The target is an arsenate reductase from Actinomycetes, or possibly one domain of it. Its binding site is a largely hydrophobic stretch of helix and loop with a few charged side chains, and the binder is a 90-residue minibinder.

Target sequence: MRPDACTLPTAEVPMRLAEFDALLATARLRDRTGSTRLRLVLDAPIETVRDLAARESECCSFFDFGVTPLGDVVEVTVTVPPAYVGVLDALAAR

Starting binder: GRRRFSRRTVRRIERLIRALLRDDPEFREEFLRLFRRYWRARRRAARGGAAARREARRALEELERFLEENDETYRAYMVLLRLVWFLRPQ

Computed backbone of the complex, before any changes:
């Protein structure tokens, strides 16, 4: 794995974690659909979700976020390569 | 929500650490030592006790400092940084 373009400074990481936690707190559903895949249904503004997902993908290209409207809520799929399932485990446990 | 990590998760994480740091044994073994300290404290915290929870937090902070002190390696191991941050108790 080589996140060549990812340069998030250490000082900004706590703010990014708080954003993840805020969105995860809105989850109506958390479904671990496989070892490499997590499905979330979030009661949050889709623009907020898309912005976080885009910024995280720029920083950590091993995450593959799919963000789709689902009626009045937002579906998010988080996919990682098999080597990274431990990171997804940690995210899913929050 | 505080969550207990399964043995499967621990094995997956250690496998990733070894794969990412395969060619840097000194850094790998130090990171694993700090990471095992975290797991032991986290297991004690699962049985209760504010002291054990504080120790787990201190262990994660030491891991973060270790990553920061190795800035060149830090960029190569962004995955490890995400792992450490996602492991923080809420």
């Amino acid at each position: 794995m080589r996140p060549d373009a990812c340069t998030l400074p250490t000082a900004e990481v706590p703010m990014r974690l708080a954003e993840f936690d805020a969105l995860l707190a809105t989850a109506r559903l958390r479904d671990r659909t496989g070892s490499t895949r997590l499905r979330l249904v979030l009661d949050a503004p889709i623009e907020t979700v898309r912005d976080l997902a885009a910024r995280e993908s720029e920083c950590c290209s091993f995450f593959d976020f799919g963000v789709t409207p689902l009626g009045d809520v937002v579906e998010v799929t988080v996919t990682v390569p098999p080597a990274y399932v431990g990171v997804l485990d940690a995210l899913a446990a929050r | 929500g505080r969550r207990r990590f399964s043995r499967r998760t621990v094995r997956r994480i250690e496998r990733l650490i070894r794969a990412l740091l395969r060619d840097d044994p000194e850094f790998r073994e130090e990171f694993l030592r700090l990471f095992r300290r975290y797991w032991r404290a986290r297991r004690r915290a699962a049985r209760g006790g504010a002291a054990a929870r504080r120790e787990a937090r201190r262990a994660l902070e030491e891991l973060e400092r270790f990553l920061e002190e190795n800035d060149e390696t830090y960029r190569a191991y962004m995955v490890l940084l995400r792992l450490v941050w996602f492991l923080r108790p809420q």

All the structures here come from modelling, and the effects on binding are predictions drawn from those interfaces, with nothing measured. At the start, the binder's first helix lies along target Y84 to D89, while its fourth helix reaches target V13, L17, E56 and their surroundings. Every edit is to the binder, and each mutant is built on, and compared with, the running best.

The first mutant, T9S/M78G, gives a predicted gain and becomes the running best. Serine retains the hydroxyl that lets position 9 hydrogen-bond to target D89. Glycine gives up the methionine's packing against target C59 and C60 and only grazes C6, so that packing appears dispensable. The contacts don't reveal which edit helps.

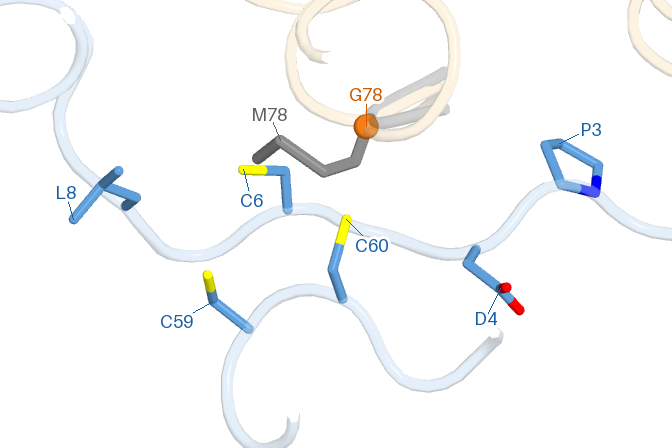
M78G near target C6, C59 and C60, with the old side chain in gray, the new one in orange and target residues in blue. In every panel, a dashed line is a polar contact in that particular model; the description keeps to bonds found in a majority of the models.

L83Q/L87M brings a large predicted loss. In the fourth helix, binder L83 had been brushing target G86 and A90, with binder L87 resting on that same alanine. The mutant has no reliable docked structure. A polar glutamine may suit this nonpolar patch poorly, but the methionine could equally be responsible.

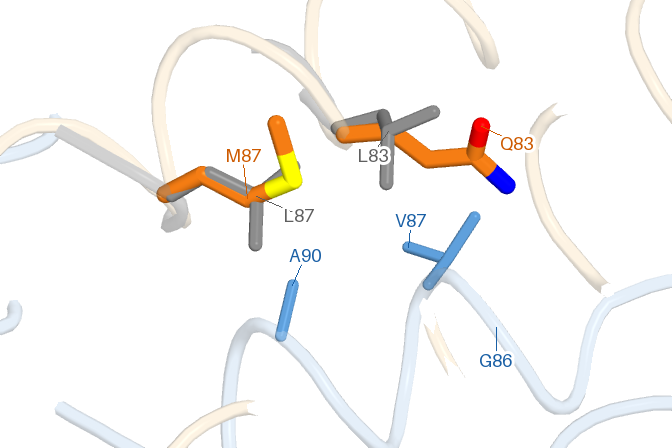
L83Q and L87M beside target G86, V87 and A90.

R75P, on its own, produces a large predicted gain and is carried forward. The arginine, in the loop before the fourth helix, made only glancing contact with target D4, C6 and T7. Proline sits against target P3, and its backbone hydrogen-bonds to the backbone of target D4. Its ring probably stiffens the loop in a shape that fits the target's N-terminal segment.

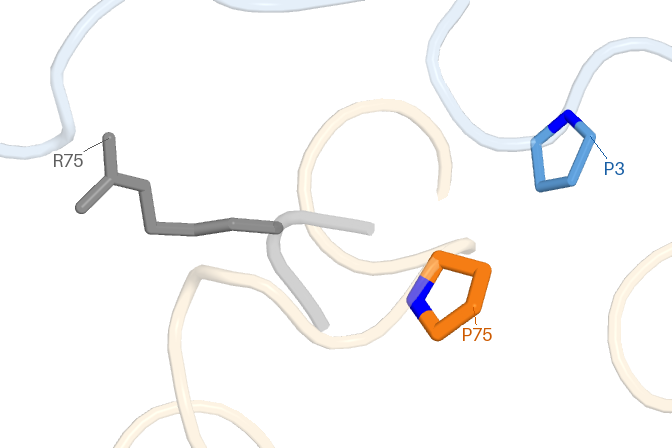
R75P and target P3, with the old binder overlaid on the new pose.

With R2E/A76M, the result is a large predicted loss. Binder R2 lay against target R30, so reversing its charge looks attractive, but the glutamate finds no lasting partner. Methionine also loses the light touch that binder A76 had on target P3, and the hydrogen bond from binder Y77 to target T10 disappears.

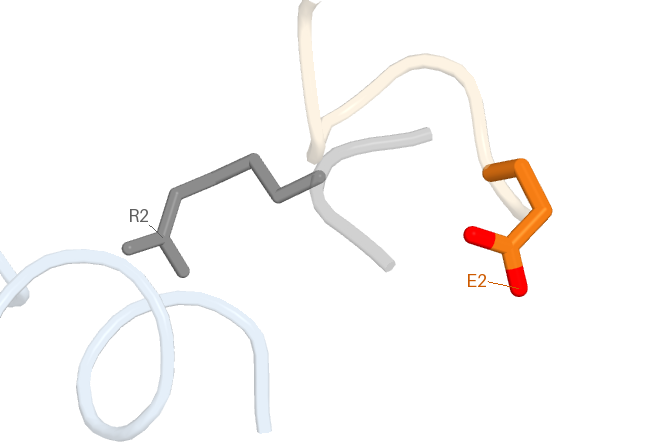
R2E, with the old binder overlaid on the new pose and no target residue near enough to draw.

F5R/R88L is a large predicted loss too. Binder F5, in the N-terminal loop, had covered target A90 and A93, while binder R88, in the C-terminal loop, had a backbone hydrogen bond to target R94. No dependable pose emerges. Placing a charge over two alanines is a plausible cost, though it isn't tested separately.

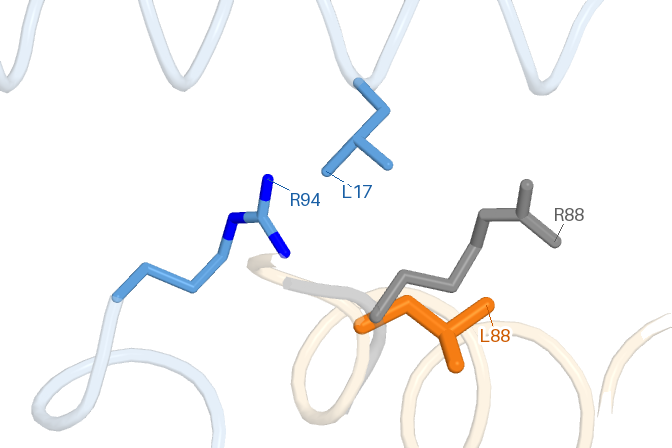
R88L near target L17 and R94.

Next comes F5H/W85V/P89E/Q90I, a large predicted loss. Histidine makes position 5 more polar, and valine removes the broad ring that binder W85 laid across target V13, P14 and L17. Binder P89 and Q90 had little or no contact to lose. The model cannot place this mutant with confidence, so the aromatic replacements are only suspects.

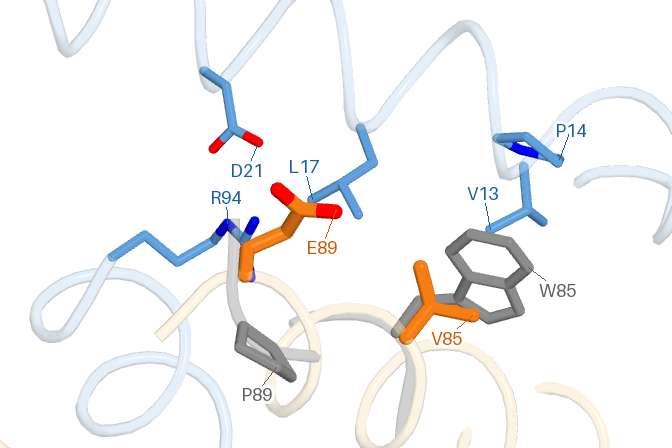
W85V and P89E with target V13, P14, L17, D21 and R94, the mutant overlaid on the earlier design's pose.

For R3Q/F5I/A19F/R88G, the prediction is a loss. Glutamine gives up binder R3's packing on target R94, and isoleucine holds target A93 but not A90. Glycine preserves the backbone bond to target R94. The new F19 in the first helix reaches target P3 and A83, but binder L20 leaves target M1. Added packing in one place apparently fails to cover what goes missing elsewhere.

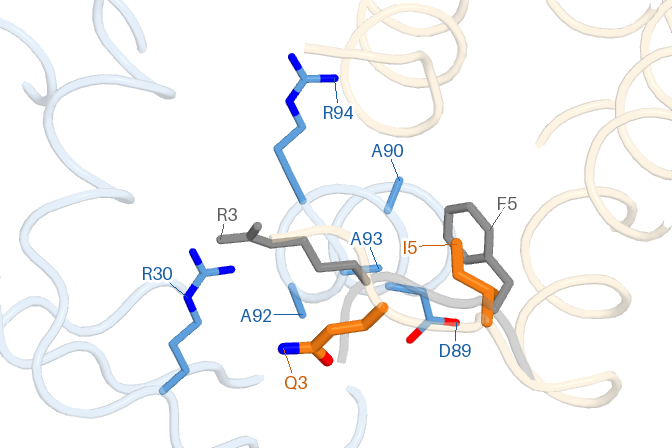
F5I and R3Q among target R30, D89, A90, A92, A93 and R94.

The single edit G78F yields a predicted loss. Where glycine hardly met target C6, phenylalanine leans on target T7, while binder R2 loses target R30 and binder L20 loses target M1. Together with the earlier removal of methionine, this suggests that bulk at 78 disturbs how the rest of the binder sits.

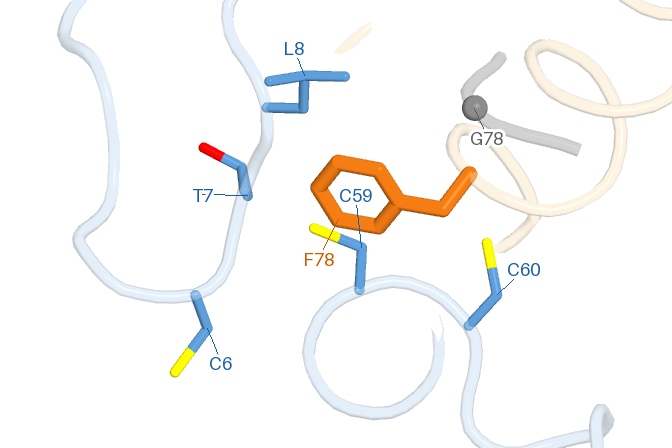
G78F with target C6, T7, L8, C59 and C60.

R82Y/F86L earns a predicted gain and takes over as the running best. Binder R82 formed a salt bridge with target E56, but also sat near the positive charge of target R16. Tyrosine hydrogen-bonds to E56 without that repulsion, keeps target C6 and C60, and extends the packing to target L8, L17 and F63.

The leucine at 86 covers less than phenylalanine did, retaining target L17, A90 and L91 and the backbone bond to R94. Target F63 passes from position 86 to position 82, so the two edits may be sharing out the same space. Neither can be credited alone.

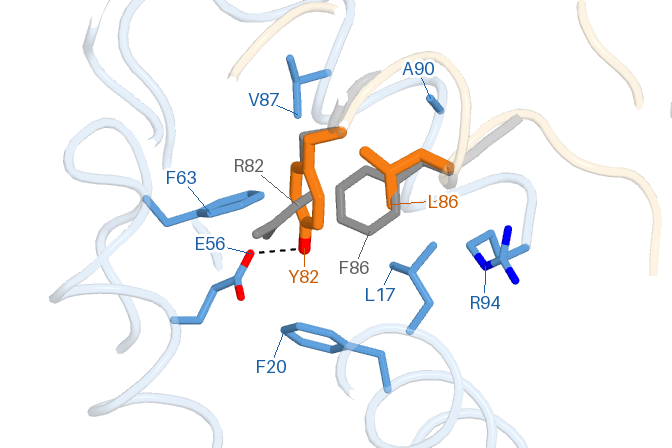
R82Y and F86L amid target L17, F20, E56, F63, V87, A90 and R94.

A predicted loss follows from L16T/Y82F. Without the hydroxyl, position 82 has no hydrogen bond to target E56, and its ring touches only target F63 and V87. In the first helix, threonine trades leucine's packing on target M1, Y84 and G86 for contact with A83 and hydrogen bonds to the target backbone. Either the missing hydroxyl or the reduced hydrophobic cover could explain the result.

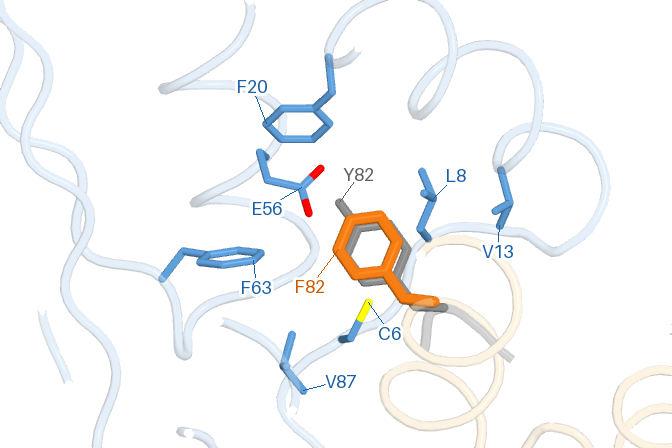
Y82F with target C6, L8, V13, F20, E56, F63 and V87.

L87Q/R88P comes out as a large predicted loss. Glutamine only skims target A90, where leucine had packed, and proline stays as marginal to target R94 as arginine was. The binder also shifts on the target, and its F5 loses target A93. A polar group on the alanine patch, or a constrained backbone just after the helix, might unsettle this end.

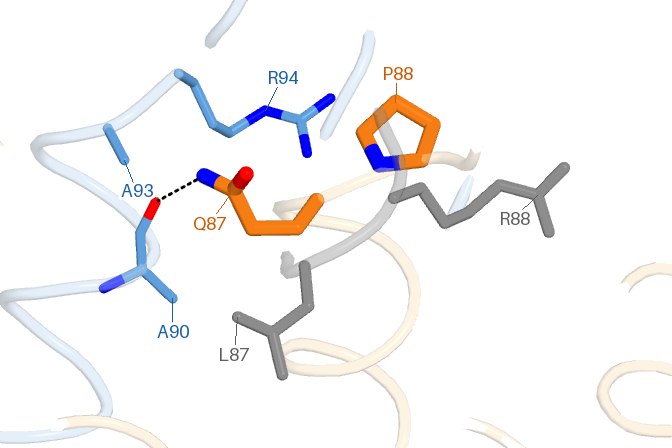
L87Q and R88P beside target A90, A93 and R94.

F5Y/A76M/W85F/L86V registers a large predicted loss. Binder Y5 still covers target A90 and A93, F85 still spans target V13, P14 and L17, and V86 keeps the leucine's partners. M76 makes only faint contacts, as alanine did. Binder Y82 loses target L8 and binder L20 loses target P3, but these small differences don't readily explain so large a drop.

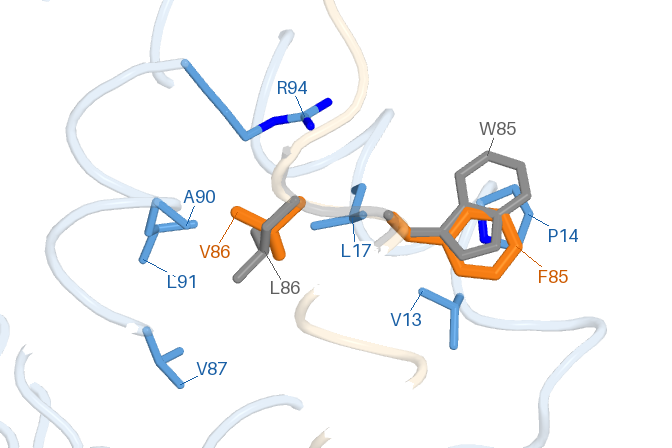
L86V and W85F with target V13, P14, L17, V87, A90, L91 and R94.

A19R/L81I leads to a predicted loss. Alanine had fitted against target M1, whereas arginine lies on target A83, and binder L20 loses M1 as well. Isoleucine keeps position 81 on target T10. As with phenylalanine earlier, a large residue at 19 may interfere with the first helix's fit against the target's N terminus.

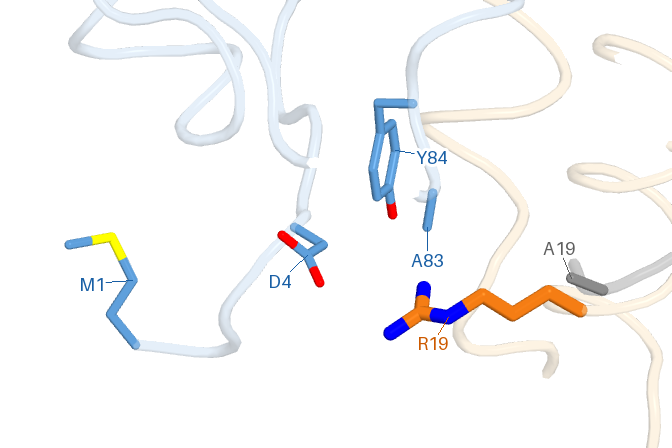
A19R near target M1, D4, A83 and Y84.

The pair R2F/A76V shows a large predicted loss. Binder R2 had been resting on target R94 and binder A76 just reaching target P3, and neither replacement holds a steady contact. Removing the like charge near target R30 is again not enough, and binder Y77 again loses its hydrogen bond to target T10.

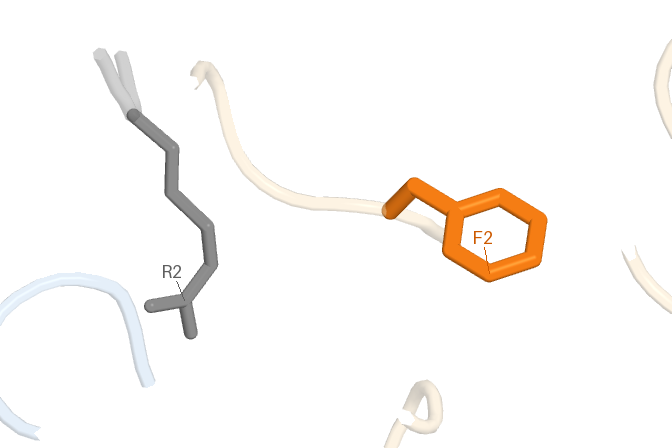
R2F, with the old binder overlaid on the new pose and no target residue within drawing range.

L81V/R88Q also amounts to a large predicted loss. Valine still meets target T10, and glutamine makes a backbone hydrogen bond to target R94, which arginine was only brushing. Elsewhere, binder L16 comes off target G86 and binder L87 off target A90. Valine, like isoleucine, is beta-branched and less suited to a helix than leucine, which may matter, but the local contacts offer little explanation.

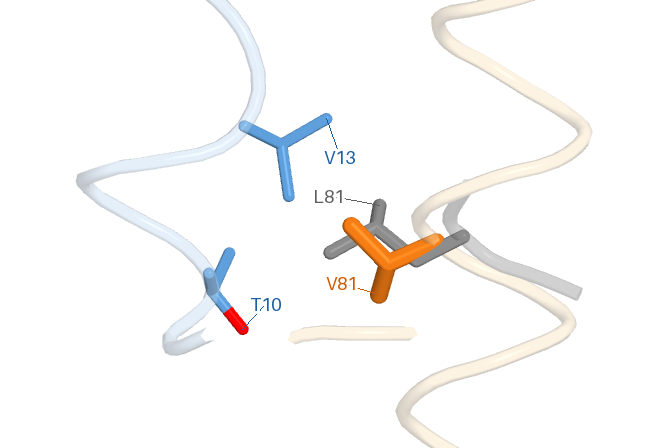
L81V beside target T10 and V13.

E26D/R43A/Y74L/L81Y delivers a predicted gain, and all four edits are kept. Positions 26 and 43 in the second helix and 74 in a loop have no stable target contact before or after. Tyrosine at 81 stretches from target T10 to V13, and binder Y82 picks up V13 too. Binder A76 settles onto target P3, and binder Y77 exchanges its hydrogen bond to T10 for packing. The wider aromatic surface is the likeliest contributor, although the other edits could act through the fold.

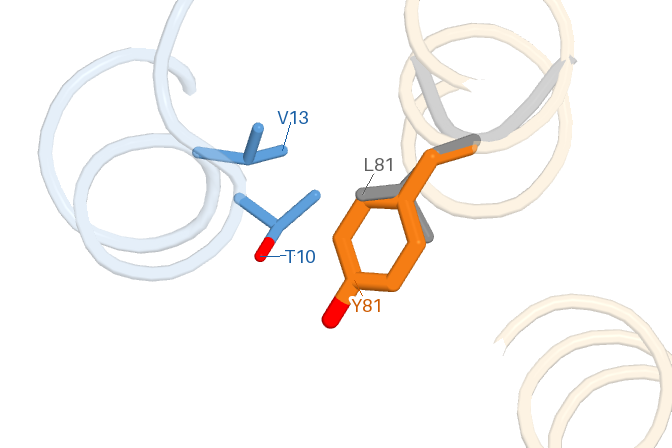
L81Y beside target T10 and V13.

R12L/L16V/A76E/L86R results in a large predicted loss. It removes binder R12's salt bridge to target D89, shortens binder L16, and puts charges where binder A76 met target P3 and binder L86 met target L17, A90 and L91. No trustworthy pose is found. Each edit is chemically questionable, and their effects can't be separated.

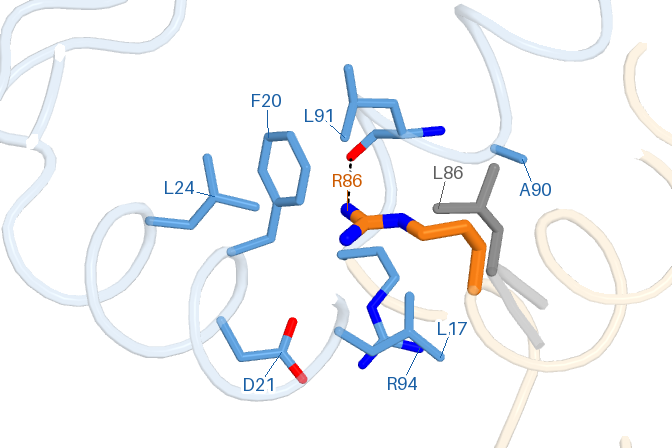
L86R among target L17, F20, D21, L24, A90, L91 and R94.

The best design overall carries T9S/E26D/R43A/Y74L/R75P/M78G/L81Y/R82Y/F86L. It represents a large predicted gain over the start, and its interface is modelled with confidence.

Final binder: GRRRFSRRSVRRIERLIRALLRDDPDFREEFLRLFRRYWRARARAARGGAAARREARRALEELERFLEENDETLPAYGVLYYLVWLLRPQ

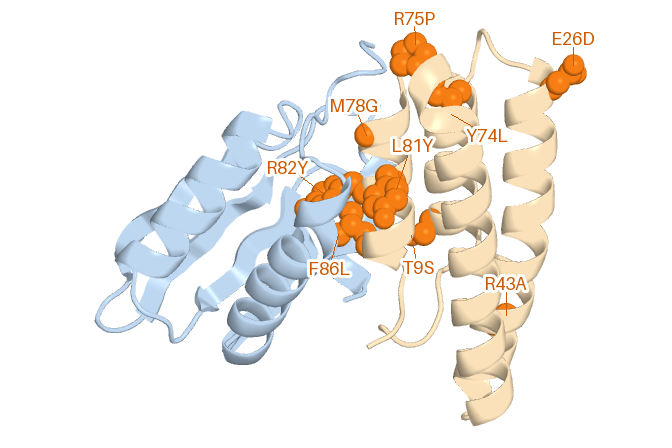
The whole final complex, with the target in pale blue, the binder in pale orange and side chains that differ from the start as orange spheres.

For this target, the predictions favor a fourth helix with a broad hydrophobic face. Binder Y81 and W85 together cover target T10, V13, P14 and L17, and leucines at 86 and 87 meet the patch around target A90. Position 82 suits tyrosine, which can pack widely while offering a hydroxyl to target E56. The clearest evidence, from single edits, supports proline at 75 against target P3 and glycine over a bulky ring at 78.

On the binder's other contact surface, the favored design has F5 over target A90 and A93, S9 and R12 pairing with target D89, and L16, A19 and L20 gathered around target M1.

The predictions argue against polar or charged side chains at binder positions 5, 86 and 87, larger residues at 19 and 76, and beta-branched ones at 81. Every mutant that replaces binder R2 or R88 is also a predicted loss. These warnings come from combined edits, so they are less certain than the preferences at 75 and 78.